# Fitting an antibody to a helical face of a DUF2508 protein

How can antibody loops grip a site where hydrophobic side chains lie among charged ones, and where helices already use most of the backbone's hydrogen-bonding groups? That is the problem posed by this DUF2508 domain-containing protein from Erysipelotrichales. All structures and binding outcomes here are computational estimates, and none has been measured.

Target sequence: MNTGYEKEYAKAVSAGLDMLERANQLDKTANDLRPEVINSTNTQDLRAMQYLYLLAQARELRAWHEKLFG

Starting antibody Fv: VH: EVQLVESGGGLVQPGGSLRLSCAASGFTLSDKSMNWVRQAPGKGLEWVSYIEKYDGTTYYADSVKGRFTISRDNAKNSLYLQMNSLRAEDTAVYYCARLLGNFPPGGVFLGFQYWGQGTLVTVSS VL: DIVMTQSPLSLPVTPGEPASISCRSSQSVLDNAGYYNLDWYLQKPGQSPQLLIYLASRQASGVPDRFSGSGSGTDFTLKISRVEAEDVGVYYCMQGQLPYTFGQGTRLEIK

Here is the predicted structure of the unmutated complex.
């Protein structure tokens, strides 16, 4: 088996797994904010914006994983 | 949003045939390897069949080989399981399932992240 | 075919207590990139299976941190650090080398 092919395959696998792990961490960070966001009466609460932004970043990362490795 | 919806289950006599469908939305089905997994009432999970995204190669569990055929229709974005020569032991809820990620066979397997709700097939006299 | 053997098959647990489920494969599930192709699934009553752990130790999307997987060779373990009422259901391990095979299942119940 070609050692160059094996190295490129391992890099692709590692990259795909890293994307999923990063997306999971973004989701977990967003979930830490969720109780405060849901219970806030302030419509301009910056934590609500951060919450939505983190979820969007996780979704984007998963969409890229889907396109490249799915 | 990825969704899978199975249909086509029902009551059928032994020796009969039935075709199950799995409608996919939120992704292009022909770009993904797809699977059928079944569960007999009160029993565990059993993998049934797999169709590979790369070249459409099909694989079957020994228990169904020669009787079941997995296929897809890209225009309808749907997966099918044609079941012939049905037996009582084929009675199960049938799920279609999609992998979290797809790498060539013999490589990394990321697991079934996406499942439909299942469709019940009952094979009885 | 690779036979997957789970123990225990029945696991009554008091809420808040830890739980551990063992899964053994009859032969190696190591892939050609050096990962163990070993999944864990939970099937809650009346629901489709859901992926908890893949590659022996990686959490799927949305899975709480209390679920962890470990193992190497042919011996794998799923741990729940503090069982909650919503964790009730049947847990399956699965190996990802064709033909794919599942363990018999472990029924987790609140006692």
């Amino acid at each position: 088996m070609n050692t160059g092919y094996e190295k490129e395959y391992a890099k692709a696998v590692s990259a795909g797994l890293d994307m999923l792990e990063r997306a999971n961490q973004l989701d977990k960070t967003a979930n830490d904010l969720r109780p405060e966001v849901i219970n806030s009466t302030n419509t301009q609460d910056l934590r609500a914006m951060q919450y939505l932004y983190l979820l969007a970043q996780a979704r984007e990362l998963r969409a890229w994983h889907e396109k490249l490795f799915g | 949003e990825v969704q899978l919806v199975e249909s086509g289950g029902g009551l059928v006599q032994p020796g009969g045939s039935l075709r199950l469908s799995c409608a996919a939305s939120g992704f292009t089905l022909s770009d993904k390897s797809m699977n059928w997994v079944r569960q007999a009432p009160g029993k565990g999970l059993e993998w049934v069949s797999y169709i590979e995204k790369y070249d459409g190669t099909t694989y079957y569990a020994d228990s169904v080989k020669g009787r079941f055929t997995i296929s897809r229709d890209n225009a309808k974005n749907s997966l099918y399981l044609q079941m012939n020569s049905l037996r009582a032991e084929d009675t199960a809820v049938y799920y279609c399932a999609r992998l979290l990620g797809n790498f060539p066979p013999g490589g990394v397997f990321l697991g079934f992240q996406y499942w439909g709700q299942g469709t019940l097939v009952t094979v009885s006299s | 075919d690779i036979v997957m053997t789970q123990s225990p098959l029945s696991l009554p647990v008091t809420p808040g207590e830890p739980a551990s489920i063992s899964c053994r494969s009859s032969q190696s599930v190591l892939d050609n990139a050096g990962y163990y192709n070993l999944d864990w699934y939970l099937q809650k009553p009346g629901q489709s299976p859901q992926l908890l752990i893949y590659l022996a130790s990686r959490q799927a999307s949305g899975v709480p941190d209390r679920f962890s997987g470990s193992g190497s060779g042919t011996d794998f373990t799923l741990k729940i650090s503090r069982v909650e009422a919503e964790d009730v259901g049947v847990y399956y391990c699965m190996q990802g080398q064709l033909p794919y095979t599942f363990g018999q299942g472990t029924r987790l119940e609140i006692k």

H: and L: mark the antibody's heavy and light chains, and residues without a prefix belong to the target. Numbering is sequential along each chain.

In the starting model, CDR-H3 lies against Y9, V13, L20 and F69, while light-chain loops cover L17. H:K32 and H:R98 form salt bridges with E66, and L:D65 pairs with K28. Each step makes substitutions in the running best, initially this design, and is compared with it.

## Step 1

What follows from H:N102L/L:Q59E, in CDR-H3 and CDR-L2?

Prediction: The variant is expected to bind worse and is set aside. H:N102 originally touches G70 and shares a backbone hydrogen bond with F69, while L:Q59 hydrogen-bonds to N24 and K28. Glutamate could in principle pair with K28, but the variant has no reliable pose to show what happens.

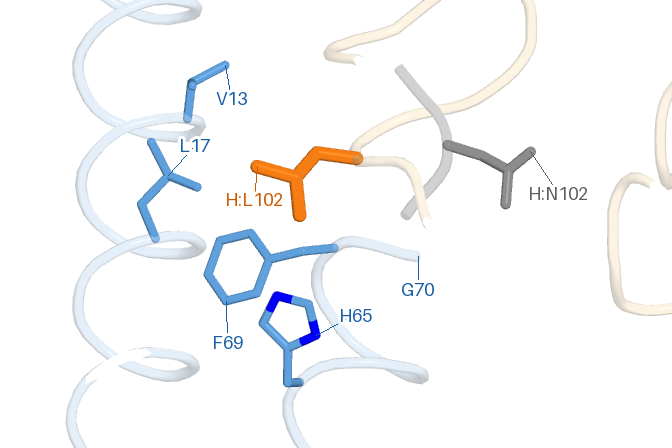
H:N102L near V13, L17, H65, F69 and G70, with the old side chain gray, the new one orange and target residues blue. Dashes in these pictures mark polar contacts in a single prediction; the discussion ignores those that don't recur across predictions.

## Step 2

How does H:N102G/H:G107V, which adds one CDR-H3 glycine and removes another, fare?

Prediction: Modelled affinity falls, so neither substitution stays. H:N102 loses its side chain beside F69 and G70, and valine replaces a glycine that only grazes Y9. Moving a glycine may change the loop's preferred shape, though the new contacts are uncertain.

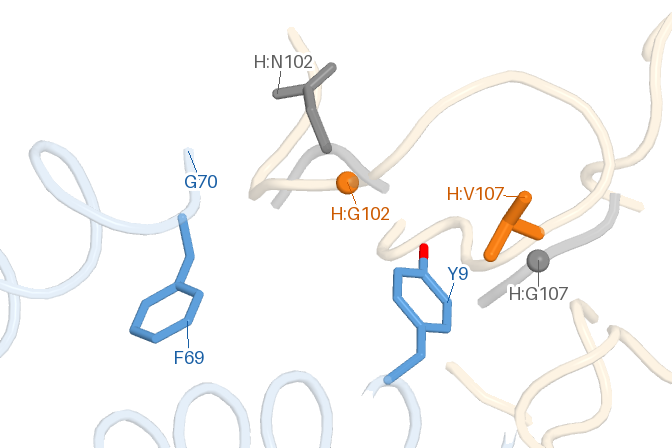
H:N102G/H:G107V with Y9, F69 and G70.

## Step 3

What is the effect of H:K53Y/H:L100M, in CDR-H2 and CDR-H3?

Prediction: This pair is predicted to bind far worse and is dropped. In the running best, H:K53 hydrogen-bonds to the G70 backbone and H:L100 rests against L20. Losing the lysine's amino group or the leucine's branched shape could matter, but the variant cannot be placed with confidence.

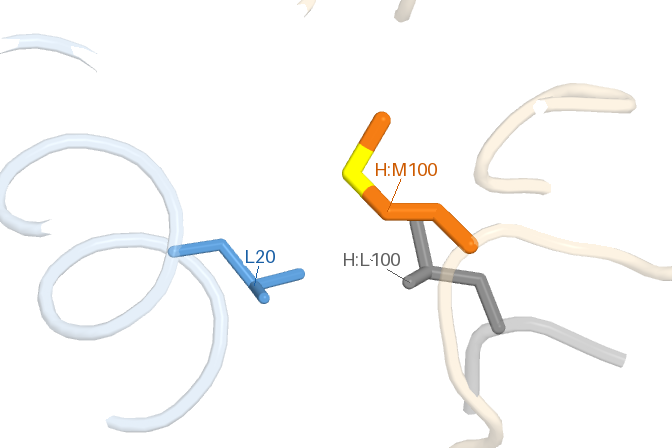
H:L100M beside L20.

## Step 4

Where does H:G101E/L:S61G, in CDR-H3 and CDR-L2, leave the design?

Prediction: It comes out behind in the calculation and is discarded. H:G101 lightly touches H65, F69 and G70, as L:S61 does N24, D27 and R62. A carboxylate near hydrophobic F69 may be costly to bury, although no dependable pose confirms this.

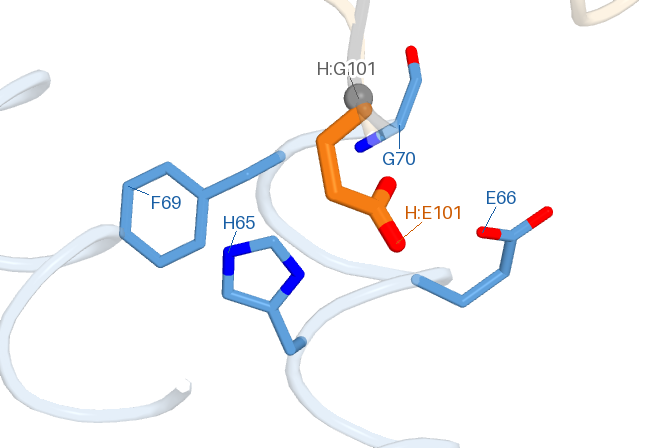
H:G101E with H65, E66, F69 and G70.

## Step 5

What does L:N32Y/L:S61E do in CDR-L1 and CDR-L2?

Prediction: Computed affinity is about the same, and the running best stays. L:N32 has no steady contact, whereas L:Y32 lies against E6 and Y9. L:E61 turns a glancing contact with R62 into a salt bridge, but also approaches the negatively charged D27. That repulsion may offset the added contacts.

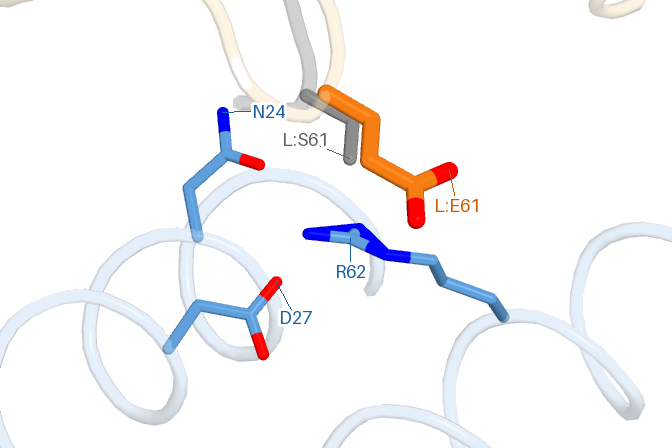
L:S61E among N24, D27 and R62.

## Step 6

How does the design respond to H:R98Q/H:G101L in CDR-H3?

Prediction: Its predicted affinity falls, and the pair is left behind. Neutral glutamine cannot reproduce the salt bridge from H:R98 to E66, which is one plausible cause. Leucine also adds bulk where glycine skims H65 and F69, but its fit cannot be judged without a trustworthy pose.

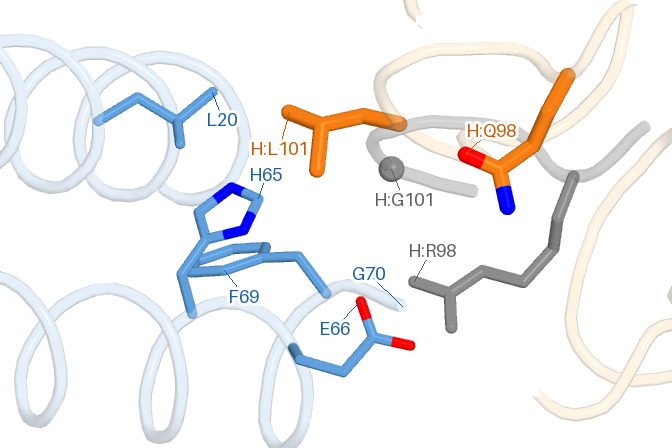
H:R98Q/H:G101L with L20, H65, E66, F69 and G70.

## Step 7

What happens when H:L100F/H:F103A moves an aromatic ring along CDR-H3?

Prediction: The design is predicted to bind worse and is not kept. H:F103 nestles against Y9, V13 and F69, a surface that alanine is probably too small to cover. A ring replacing H:L100 beside L20 might also fit poorly, though the variant's placement is unresolved.

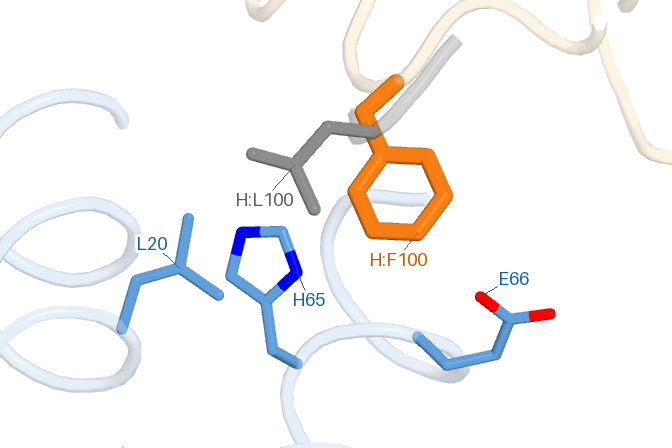
H:L100F laid onto the earlier design's pose, with L20, H65 and E66.

## Step 8

How does H:F103I/L:Y35A, in CDR-H3 and CDR-L1, compare?

Prediction: It comes out far behind in the prediction and is rejected. Both original rings touch V13, with H:F103 also reaching Y9 and F69, and L:Y35 reaching L17. No convincing pose emerges, but smaller side chains plausibly leave this hydrophobic patch poorly covered.

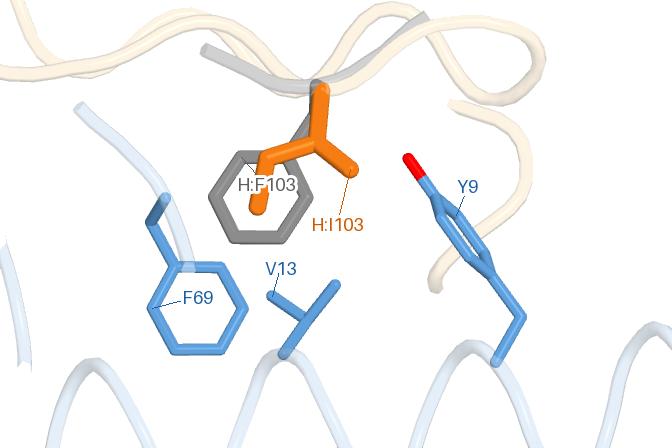
H:F103I with Y9, V13 and F69.

## Step 9

What comes of L:N32S/L:Q97R, in CDR-L1 and CDR-L3?

Prediction: Modelled binding holds roughly level, so the running best is retained. Neither original residue has a steady contact; the serine just brushes Y9, and the arginine finds no lasting partner. A hydrogen bond to Y9 shifts from the backbone of H:V108 to that of H:F103, possibly an even exchange.

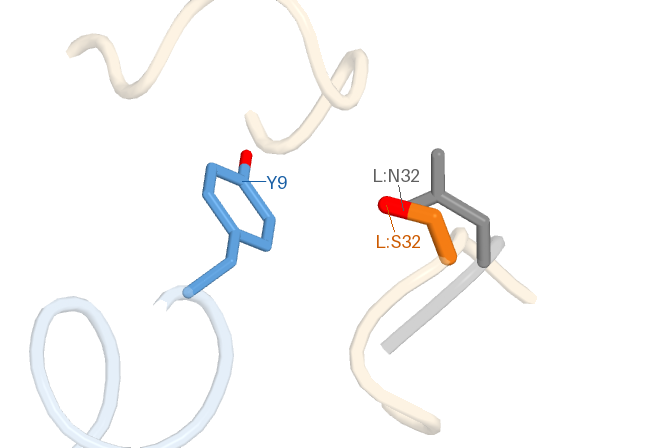
L:N32S near Y9.

## Step 10

What if that arginine accompanies a CDR-H3 substitution, as H:G107Y/L:Q97R?

Prediction: Expected affinity falls, and neither is adopted. H:G107 sits at the edge of Y9, L:Q97 makes no steady contact, and their replacements cannot be located reliably. Since L:Q97R is tolerated in step 9, suspicion leans toward H:G107Y, perhaps because the loop needs glycine's flexibility there.

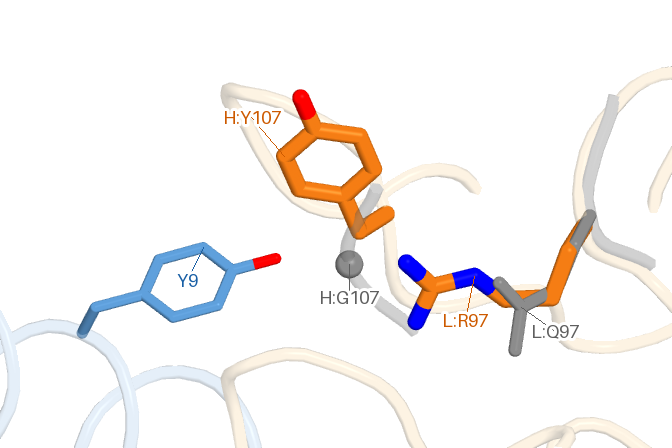
H:G107Y/L:Q97R with Y9.

## Step 11

What results from the two CDR-H3 tyrosines of H:R98Y/H:F103Y?

Prediction: Worse binding is predicted, leaving the running best unchanged. As in step 6, the charge that pairs H:R98 with E66 disappears. The ring against Y9, V13 and F69 also acquires a hydroxyl that may be hard to bury. The pose is uncertain, and either substitution could contribute.

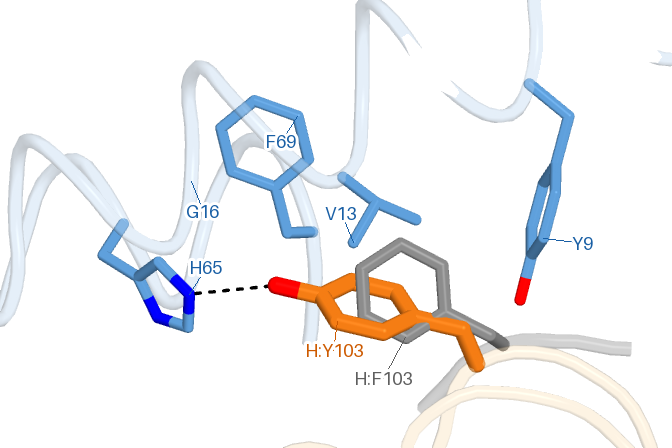
H:F103Y with Y9, V13, G16, H65 and F69.

## Step 12

How does H:L110Y/L:L55V, replacing leucines in CDR-H3 and CDR-L2, turn out?

Prediction: Computed affinity rises sharply, making this the running best. H:L110 scarcely reaches L17, but H:Y110 lies against L17, L20 and H65 and hydrogen-bonds to H65. L:V55 keeps the leucine's contact with L17. The tyrosine's broad ring and polar tip offer a likely explanation, though neither substitution is tested alone.

Neighbours adjust too. H:F103 gains a backbone hydrogen bond with F69 and gives up V13, which H:P104 now touches. L:A33 reaches A10, and H:V108 loses its hydrogen bond to Y9.

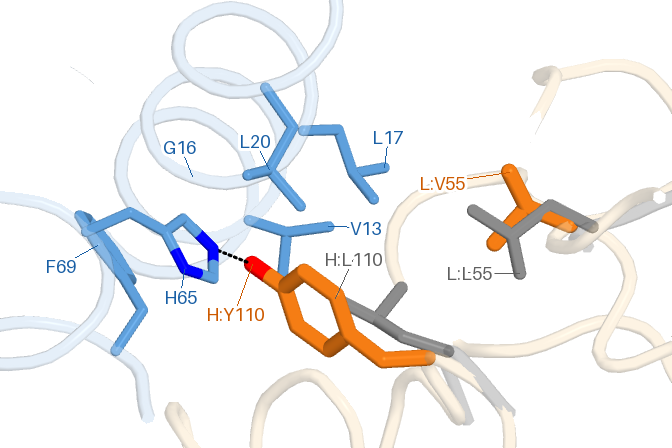
H:L110Y/L:L55V with V13, G16, L17, L20, H65 and F69.

## Step 13

What does H:G101Y/L:Y100F, in CDR-H3 and CDR-L3, do to this design?

Prediction: The variant is predicted to bind better and becomes the running best. Where glycine made only faint contact, H:Y101 fits against V13, G16, L17, H65 and F69 and hydrogen-bonds to the V13 backbone. Its ring appears to use the room left by G16, which has no side chain. Neither L:Y100 nor L:F100 steadily touches the target, although an indirect contribution remains possible.

Nearby, H:Y110 leaves L20 and now rests on V13 and L17. H:F103 settles against Y9, moving its backbone hydrogen bond there from F69.

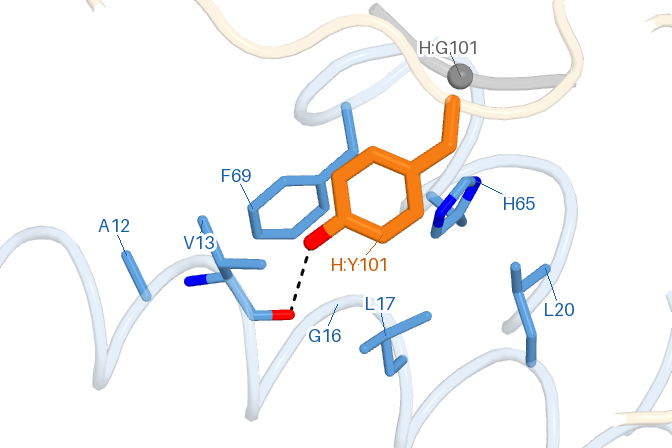
H:G101Y with V13, G16, L17, H65 and F69.

## Step 14

What follows when H:Y101N/H:Y110H puts smaller polar residues in CDR-H3?

Prediction: Modelled affinity falls steeply, so both tyrosines stay. H:N101 hydrogen-bonds to H65 but loses the ring's broad packing and its bond to V13. H:H110 keeps L17 but not V13, and framework residue L:Y54 loses L20. Despite new contacts from H:F103 to V13 and L:A33 to A10, the result suggests that polar bonding cannot replace filling this space.

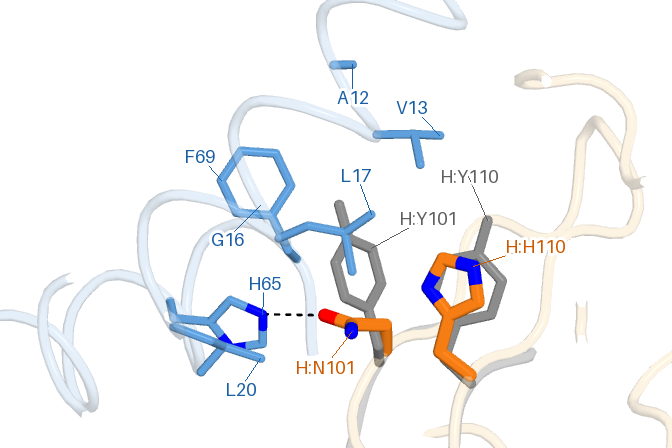
H:Y101N/H:Y110H with V13, G16, L17, L20, H65 and F69.

## Step 15

Where does H:V108A/L:R58H, in CDR-H3 and CDR-L2, stand?

Prediction: It comes out about even in the calculation and is not carried forward. Alanine keeps valine's V13 contact and trades packing against Y9 for a hydrogen bond from its own backbone. Histidine touches E21, giving up arginine's D18 salt bridge and its packing and hydrogen bond with L17. New contacts from H:G107 to Y9 and from L:A33 to Y9 and A10 may compensate.

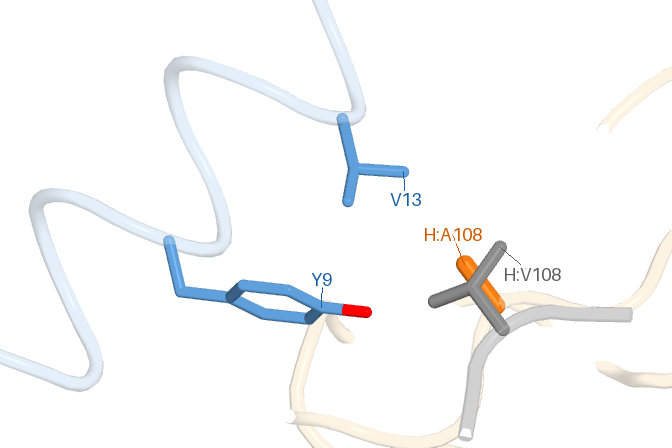
H:V108A beside Y9 and V13.

## What this target wants

The best design comes from step 13 and carries H:G101Y/H:L110Y/L:L55V/L:Y100F. It is predicted to bind far better than the start, with moderate confidence in its modelled interface.

Final sequence: VH: EVQLVESGGGLVQPGGSLRLSCAASGFTLSDKSMNWVRQAPGKGLEWVSYIEKYDGTTYYADSVKGRFTISRDNAKNSLYLQMNSLRAEDTAVYYCARLLYNFPPGGVFYGFQYWGQGTLVTVSS VL: DIVMTQSPLSLPVTPGEPASISCRSSQSVLDNAGYYNLDWYLQKPGQSPQLLIYVASRQASGVPDRFSGSGSGTDFTLKISRVEAEDVGVYYCMQGQLPFTFGQGTRLEIK

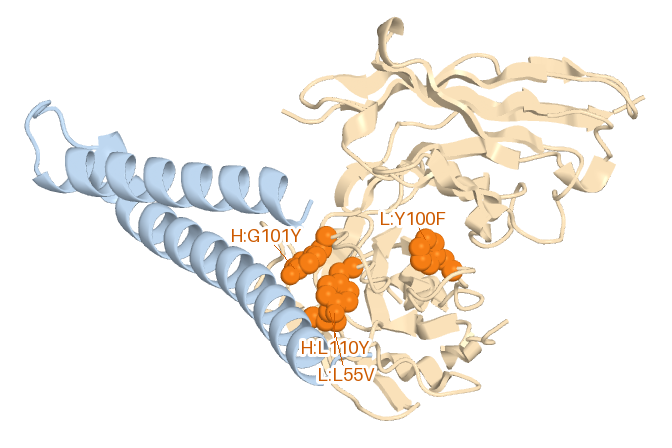
The whole final complex, with the target pale blue, the binder pale orange and side chains that differ from the start as orange spheres.

The predictions favor aromatic coverage of the patch formed by Y9, V13, G16, L17, H65 and F69. H:Y101 and H:Y110 supply large rings at its centre, with H:Y101 also bonding to the target's backbone. H:F103, L:Y35 and L:Y54 extend that coverage, and H:L100 offers a branched hydrophobic side chain to L20.

Around this patch, the models favor keeping positive H:K32 and H:R98 beside E66, negative L:D65 beside K28, and the hydrogen bonds from H:K53 and H:N102 to the backbone at the target's end. H:V108, L:N32, L:R58 and L:S61 appear more tolerant of change.

Because every substitution comes in a pair, these individual preferences are inferences. Together, the predictions argue against shrinking the central aromatics, removing the charge of H:R98, adding bulk at H:G107, or counting on a new salt bridge that also brings like charges together.